An arginine projected from a helix at this antibody site, among acidic residues and close to a histidine-bearing loop. It belonged to the target, a coenzyme Q-binding COQ10 START domain-containing protein from Chloroflexota. Nothing was measured in the laboratory: every structure and outcome was a computed prediction.

Target sequence: MKTVEVTVDIKAPLDVVLREISEYTHPPILHKSVIKSVQVLEDKDNVSIALWRLKVLGFTRTAKQKQTVMPPDKMTNETIGGFARGTLESTFLYETDGGTKIVDRIEIRVPRWGKLLEIPVAWYTKRLTMGILLDHKRDLESRYS

Starting antibody Fv: VH: EVQLVESGGGLVQPGGSLRLSCAASGFTFSDAYMHWVRQAPGKGLEWVGLILMSGTLLIYDPKFQDRATISADNSKNTAYLQMNSLRAEDTAVYYCAREDGYDFPYWGQGTLVTVSS VL: DIQMTQSPSSLSASVGDRVTITCRASRDSISGPNWYQQKPGKAPKVLIYYTNRIHEGVPSRFSGSGSGTDYTLTISSLQPEDFATYYCLQVHNSRRTFGQGTKVEIK

Folding the sequences together gives this model.
């Protein structure tokens, strides 16, 4: 198991940032190169389950994720089925002088037969995650400021 | 100028089906989030669901998930709501609305659906 | 399921009065609601988004506030054209949930 961490500063209030990164309506537009589609299977009480179709290294992969939002400043996304099952993403928000700092920590699980790929997978995950967070930064800062 | 026009409402018998249309103009259609909202006579607003017009996102309120189908035809700049197994409590004005960021600044005029024997 | 409860369900007020409408979420909201105005026979119109941000063209007498589960729409000086029903709308993950509405009548 390998952990990667990505940090981004966004010039928007913490609650606005949490709403934007936890909702499902913007990701297909903001992240067209990565997200092919999303189907929300269940959504109750800050916990949701969705089926994501993602483009990973030229291939479309399906992952079932359980998202838990813990207001005011935290959420998790656990892959409970499909591609990368067992991966846990923990997202932490902190107030700053001009906005919000996001610390996104991803615990990556690869199958035993893919263990030699752990470092390349971690690098790719970090790059994708940074791209996703920068898309949110650009969108929020254009709308909020 | 953004314009949304609903159509397809009317009188339907219980157990029947209806397909509502929302014709859109004045914006880039494939990147639009289109919502369906209904309002029973004398009652409040009730969200039915949404579609990203490119077809990559489709979300329903669970209350409608088993009997509503939202779809889009980008060649006609039109979103659709198909309702099946209609009941008297489905009598309402049905609106389509375009999301612009976090709010719904653009609404159609609504189309009335009456479910009555 | 998250529910949005508005209070009061209706009120009567005079021109110039300060009117306050509350919207309470049944559980912690991720962020605050949008607010909509609807006049009889018309589609709703957006007033406020992200709790307190006034939509373009909306008069400054409208304001929003709140945090956690409790949010407020305030009309600082009620005008005759403000006779309408007001709705809060919460965005929660994939859901949009309207409050039941508050009817404002002018005496």
């Amino acid at each position: 198991m390998k952990t990667v961490e990505v940090t981004v500063d966004i010039k928007a209030p913490l609650d606005v940032v949490l709403r934007e990164i936890s909702e499902y309506t913007h990701p297909p537009i903001l992240h067209k190169s990565v997200i092919k589609s999303v189907q929300v299977l269940e959504d109750k009480d800050n916990v949701s389950i969705a089926l994501w179709r993602l483009k990973v290294l030229g291939f479309t992969r399906t992952a079932k994720q359980k998202q838990t939002v813990m207001p005011p400043d935290k959420m998790t996304n656990e892959t409970i089925g499909g591609f990368a099952r067992g991966t846990l993403e923990s997202t932490f928000l902190y107030e700053t002088d001009g906005g919000t700092k996001i610390v996104d920590r991803i615990e990556i699980r690869v199958p035993r037969w893919g263990k030699l790929l752990e470092i390349p997978v971690a690098w790719y995950t970090k790059r994708l995650t940074m791209g996703i967070l920068l898309d949110h930064k650009r969108d929020l800062e254009s709308r909020y400021s | 100028e953004v314009q949304l026009v609903e159509s397809g409402g009317g009188l339907v018998q219980p157990g029947g089906s209806l397909r509502l249309s929302c014709a859109a103009s004045g914006f880039t259609f494939s990147d639009a989030y289109m919502h369906w909202v209904r309002q029973a006579p004398g009652k409040g607003l009730e969200w039915v669901g949404l579609i990203l017009m490119s077809g990559t996102l489709l979300i329903y309120d669970p209350k409608f998930q088993d009997r509503a189908t939202i779809s889009a035809d980008n060649s006609k700049n039109t979103a659709y709501l198909q309702m099946n197994s209609l009941r008297a409590e489905d009598t309402a004005v049905y609106y389509c609305a375009r999301e612009d960021g976090y709010d719904f600044p653009y609404w159609g005029q609504g189309t009335l659906v009456t479910v009555s024997s | 399921d998250i529910q949005m409860t508005q209070s009061p369900s209706s009120l009567s007020a005079s021109v110039g009065d300060r009117v306050t409408i509350t919207c309470r979420a049944s559980r912690d909201s991720i962020s605050g609601p949008n607010w909509y105005q609807q006049k009889p026979g018309k589609a709703p119109k957006v007033l406020i988004y992200y709790t307190n941000r006034i939509h373009e063209g909306v008069p400054s007498r409208f304001s929003g506030s709140g945090s956690g589960t409790d949010y407020t729409l305030t009309i600082s000086s009620l005008q005759p054209e403000d006779f309408a029903t007001y709705y809060c709308l919460q965005v929660h993950n994939s859901r949009r949930t309207f409050g039941q509405g508050t009817k404002v009548e002018i005496k």

The arginine was R19 and the histidine H26. Antibody residues are labelled heavy-chain or light-chain and numbered sequentially along each chain; unlabelled residues are the target's. Each variant was compared with the baseline, the best design up to that point.

## Variant 1

With heavy-chain G101E and light-chain N93H engineered in, the target was predicted to find the antibody a looser partner. The glycine's backbone had hydrogen-bonded to H26, and the asparagine to D43. The variant could not be placed reliably, so its contacts offered no explanation. Both substitutions were discarded.

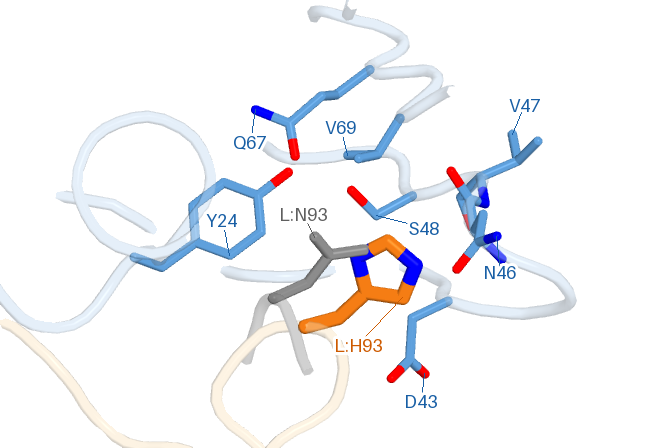
Light-chain N93H near D43 and N46, with the old side chain gray, the new one orange and target residues blue. These views use one predicted model apiece and draw its polar contacts as dashes; some don't hold up in repeat predictions, and the text doesn't count them.

## Variant 2

After light-chain S31L and R95H, predicted affinity fell far below the baseline. The serine had hydrogen-bonded to R19, and the arginine had rested against D43. Leucine lacks a hydroxyl and histidine is mostly uncharged, but without a dependable pose neither could be blamed. Neither was kept.

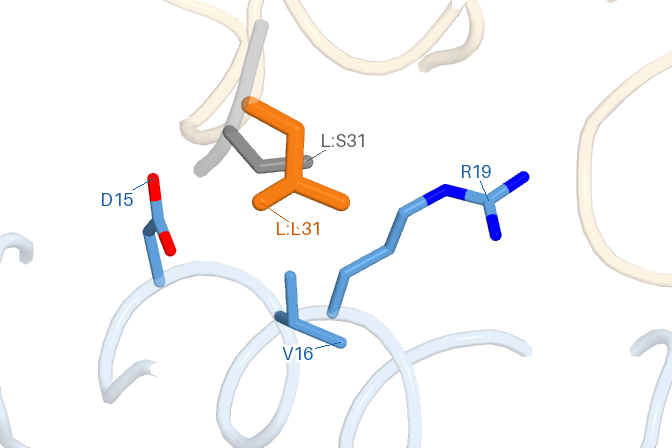
Light-chain S31L near D15, V16 and R19.

## Variant 3

The model indicated that heavy-chain T56I and G101E greatly weakened the interface, and both were dropped. The threonine had touched S37 and shared a backbone hydrogen bond with V38. The new pose was uncertain, although the glutamate's presence in both losing variants that carried it suggested a poor match to this acidic neighbourhood.

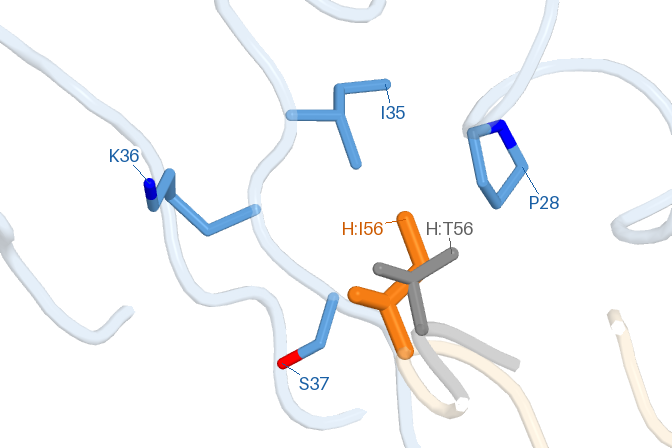
Heavy-chain T56I, overlaid on the baseline pose, near P28, K36 and S37.

## Variant 4

Light-chain I30V and S31I amounted to a large loss for predicted binding. The isoleucine had nestled against L18, R19 and V69. Valine offered less surface, and the neighbouring serine's hydroxyl was again removed, but no trustworthy pose emerged to test either explanation. The baseline stood.

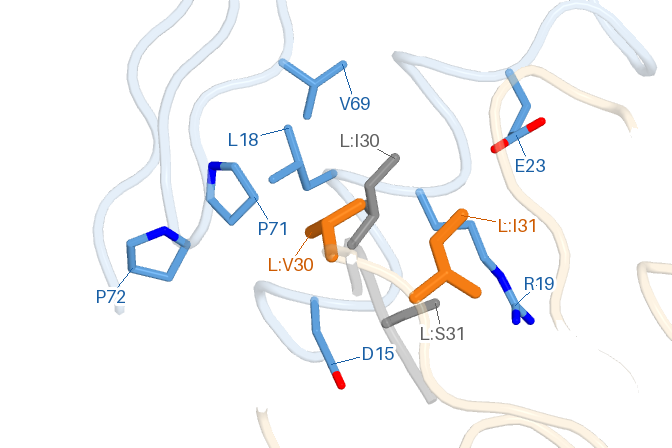
Light-chain I30V and S31I near D15, L18, R19 and V69.

## Variant 5

For heavy-chain G101R with light-chain N93R, the computed verdict was an improved binder. Where glycine had offered only backbone, heavy-chain R101 lay against H26 and formed salt bridges with E20 and D139, despite the like charge of nearby R143. Light-chain R93 replaced a hydrogen bond to D43 with a salt bridge and reached the backbone of D45 and N46. Long, positive side chains apparently suited these acidic patches, though their separate shares were unknown. This became the baseline.

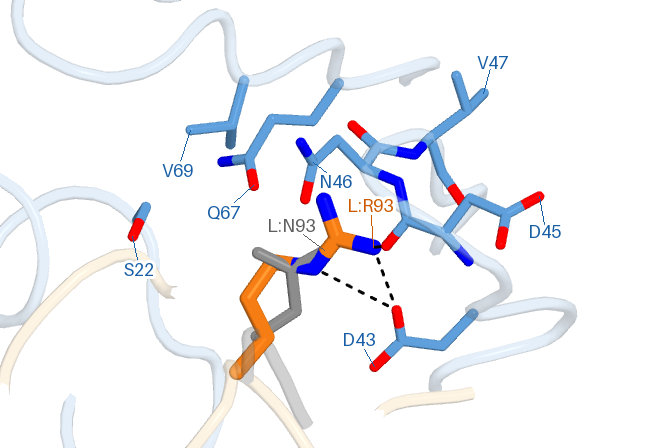
Light-chain N93R near S22, D43, D45 and N46.

## Variant 6

The light-chain R53K variant brought no predicted gain and no loss. Lysine, like arginine, leaned on Y144 and hydrogen-bonded to its backbone, so either seemed adequate. The baseline retained arginine.

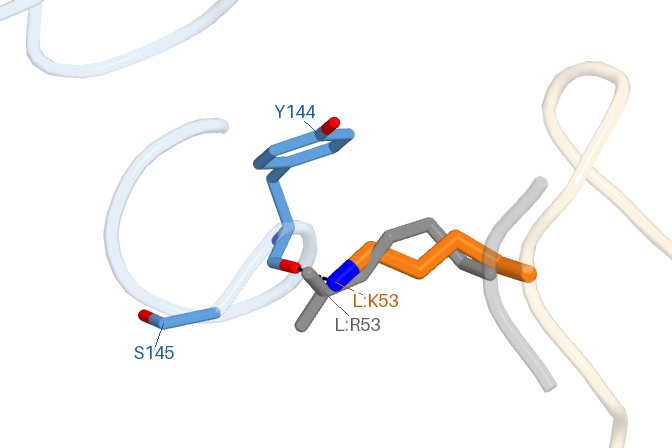
Light-chain R53K beside Y144 and S145.

## Variant 7

Given heavy-chain D31I and Y33F, the antibody was expected to be a much looser partner. Isoleucine gave up the aspartate's salt bridge with K32 and only grazed I29. Phenylalanine preserved the ring's contacts with T25, H26 and I29 but lost the hydrogen bond to the T25 backbone. Either polar loss could have mattered, and both substitutions were rejected.

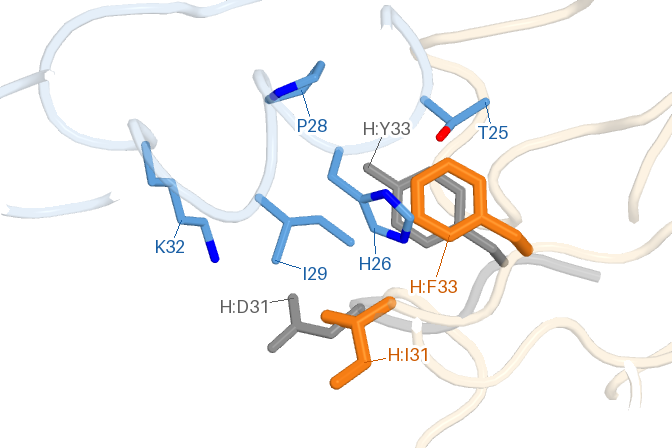
Heavy-chain Y33F and D31I near T25, H26, I29 and K32.

## Variant 8

After heavy-chain Y33N and T56A, the antibody showed a predicted gain in affinity. Asparagine surrendered the ring contacts but kept the hydrogen bond to the T25 backbone, suggesting that this bond mattered more than aromatic bulk. Alanine kept contact with S37, added P28 and restored the backbone hydrogen bond with V38, which the baseline had lacked. A smaller side chain may have let the chains approach. The pair was carried forward.

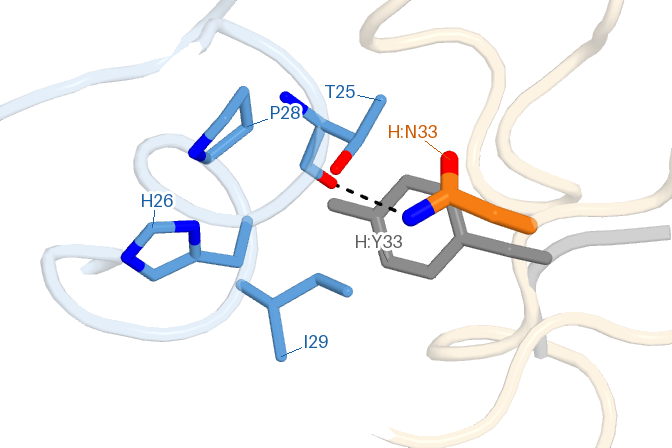
Heavy-chain Y33N near T25, H26, P28 and I29.

## Variant 9

In the model, heavy-chain I59S left binding about as strong as before. Isoleucine had touched V40, whereas serine made no lasting contact, so this hydrophobic contact appeared dispensable. The substitution was not adopted.

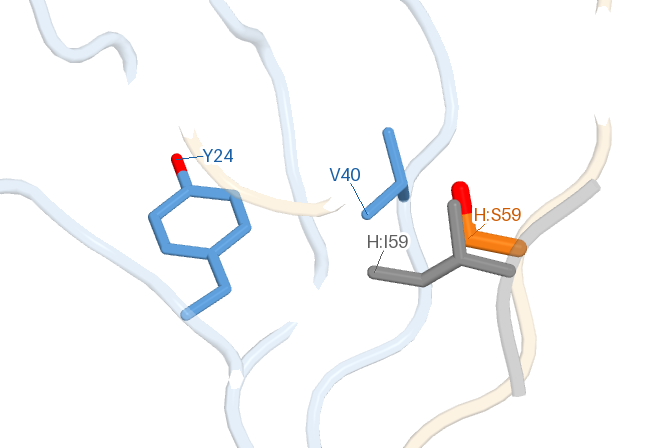
Heavy-chain I59S near Y24 and V40.

## Variant 10

Light-chain H92L was a gain for predicted binding and entered the baseline. Histidine had hydrogen-bonded to N46 and the D45 backbone, while leucine merely brushed E23 and D43, so local contacts did not explain the result. The benefit may have been indirect: hydrogen bonds appeared from heavy-chain R101 to H26, heavy-chain Y102 to D139 and light-chain Y50 to E20.

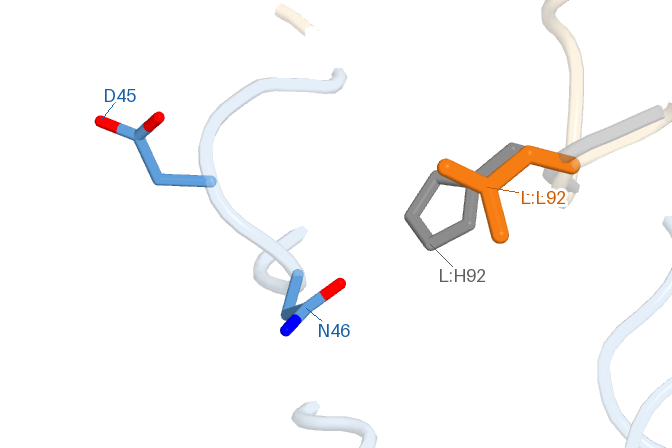
Light-chain H92L near D45 and N46.

## Variant 11

For heavy-chain A32Y with light-chain I30L, the predicted verdict was an equivalent binder. Neither the alanine nor the tyrosine engaged the target steadily. Leucine stayed against L18 and R19 and exchanged V69 for P71, apparently a comparable hydrophobic fit. The baseline was unchanged.

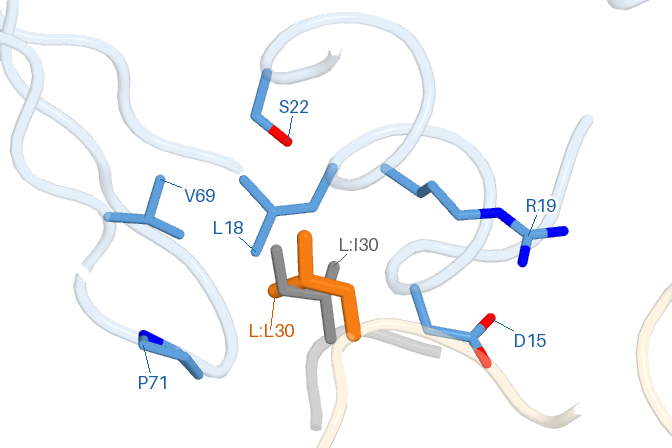
Light-chain I30L near L18, R19, V69 and P71.

## Variant 12

The variant with heavy-chain D31H and A56V was predicted to bind far worse and was dropped. Histidine reduced the K32 salt bridge to a hydrogen bond. Valine still touched S37 but lost P28 and the backbone bond with V38. The two effects were not separated, but the result fitted earlier hints that heavy-chain position 31 favored a negative charge and heavy-chain position 56 a small side chain.

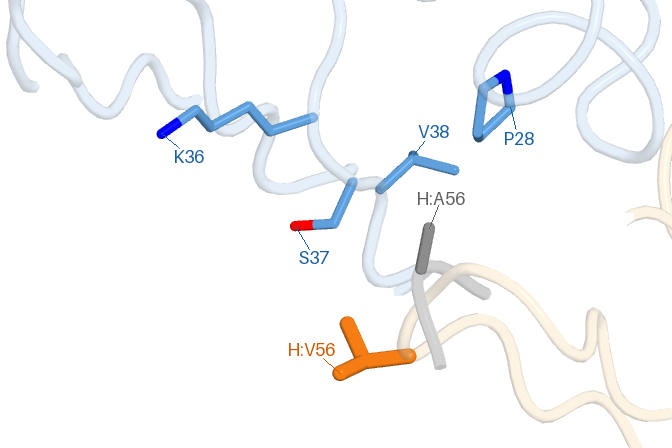
Heavy-chain A56V near P28, S37 and V38.

## Variant 13

With light-chain S29I, I30L and R53K built in, the target was predicted to find a tighter partner. Isoleucine lightly touched R19, where serine had made no steady contact. Leucine again traded V69 for P71, and now its backbone and that of light-chain S31 both hydrogen-bonded to R19. Lysine stayed against Y144. The last two substitutions had appeared in neutral variants, so the gain may have come from the isoleucine or from the combination. All three were kept.

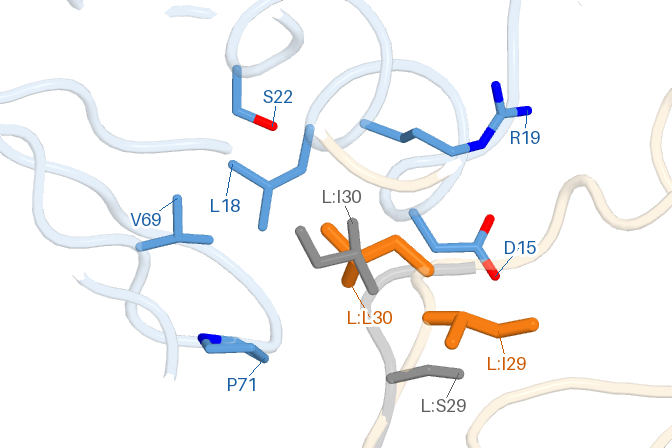
Light-chain I30L and S29I near L18, R19 and P71.

## Variant 14

After heavy-chain Y102R with light-chain S31E and Y50V, predicted affinity dropped steeply. The arginine formed salt bridges with E20 and E23 but came close to positive R19 and R143. The glutamate paired with R19, replacing the serine's backbone hydrogen bond. Valine scarcely reached Y144, whereas tyrosine had covered R19, R143 and Y144. The new salt bridges apparently could not offset repulsion and lost aromatic contact. None was retained.

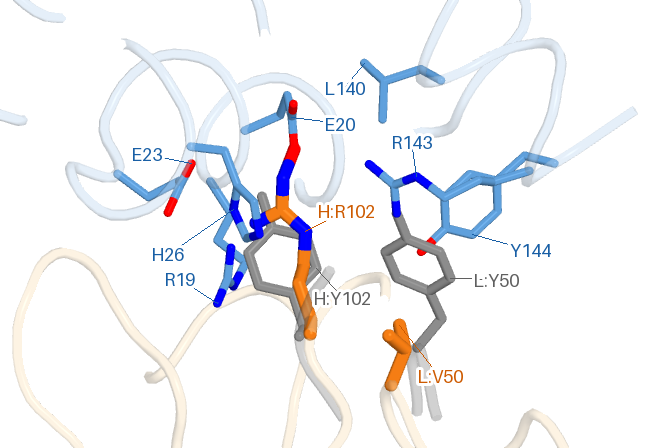
Heavy-chain Y102R and light-chain Y50V near R19, E20, E23, R143 and Y144.

## Variant 15

The model indicated that heavy-chain E99D and R101G weakened the interface. Aspartate, shorter than glutamate, no longer hydrogen-bonded to H26. Glycine lost the D139 salt bridge and most contact with H26 and R143. Reach probably mattered at one or both positions, and the baseline stood.

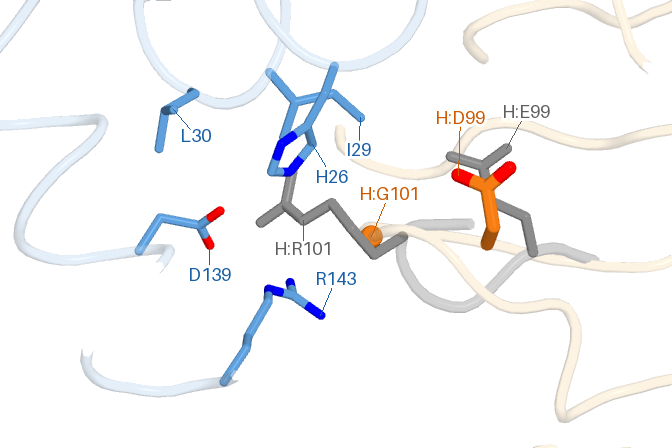
Heavy-chain R101G and E99D near H26, D139 and R143.

## Variant 16

Light-chain I29W and G32E were a loss for predicted binding. Tryptophan reached N46 and V69, which isoleucine had not. Glutamate formed a salt bridge with R19, which glycine had only skimmed, but sat near negative D15. Backbone bonds from light-chain L30 and S31 to R19 disappeared, suggesting that added bulk or charge disturbed the loop. Both substitutions were discarded.

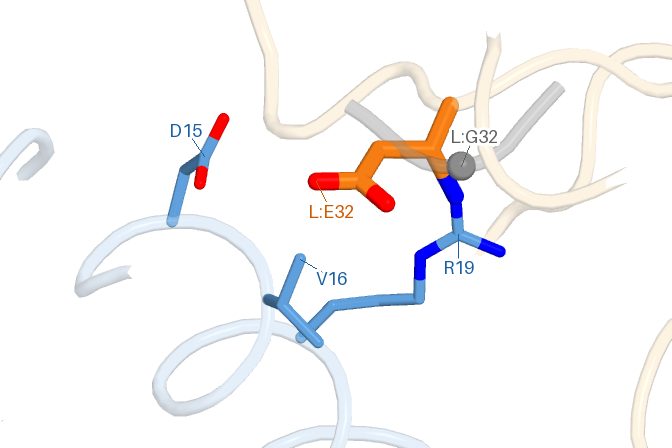
Light-chain G32E near D15, V16 and R19.

## What the predictions favored

Variant 13 was the best design overall, predicted to bind far better than the start, with a confidently modelled interface. It carried heavy-chain Y33N, T56A and G101R and light-chain S29I, I30L, R53K, H92L and N93R.

Final sequence: VH: EVQLVESGGGLVQPGGSLRLSCAASGFTFSDANMHWVRQAPGKGLEWVGLILMSGALLIYDPKFQDRATISADNSKNTAYLQMNSLRAEDTAVYYCAREDRYDFPYWGQGTLVTVSS VL: DIQMTQSPSSLSASVGDRVTITCRASRDILSGPNWYQQKPGKAPKVLIYYTNKIHEGVPSRFSGSGSGTDYTLTISSLQPEDFATYYCLQVLRSRRTFGQGTKVEIK

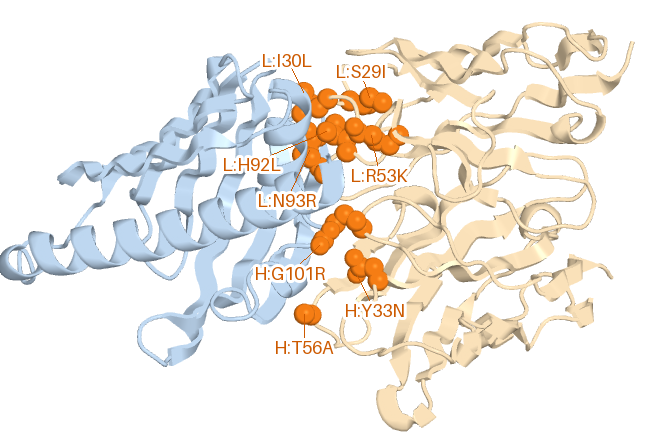
The final complex, with the target pale blue, the antibody pale orange and side chains that differ from the start as orange spheres.

Although most substitutions were judged in combination, the predictions favored long, positive side chains facing acidic patches: heavy-chain R101 at D139 and light-chain R93 at D43. Around R19 they favored backbone hydrogen bonds from a loop with hydrophobic light-chain L30 and small light-chain S31 and G32, flanked by aromatic light-chain Y50. H26 was served by the long heavy-chain E99 and the ring of heavy-chain Y102. The binder also appeared to need an acid at heavy-chain 31 for K32, a hydrogen-bond donor at heavy-chain 33 for the T25 backbone, and a small residue at heavy-chain 56 beside V38.

The changes to avoid were those seen in weaker predicted binders: glutamate at heavy-chain 101, branched bulk at heavy-chain 56, larger residues at light-chain 31 or 32, and new salt bridges that brought like charges together while displacing existing contacts.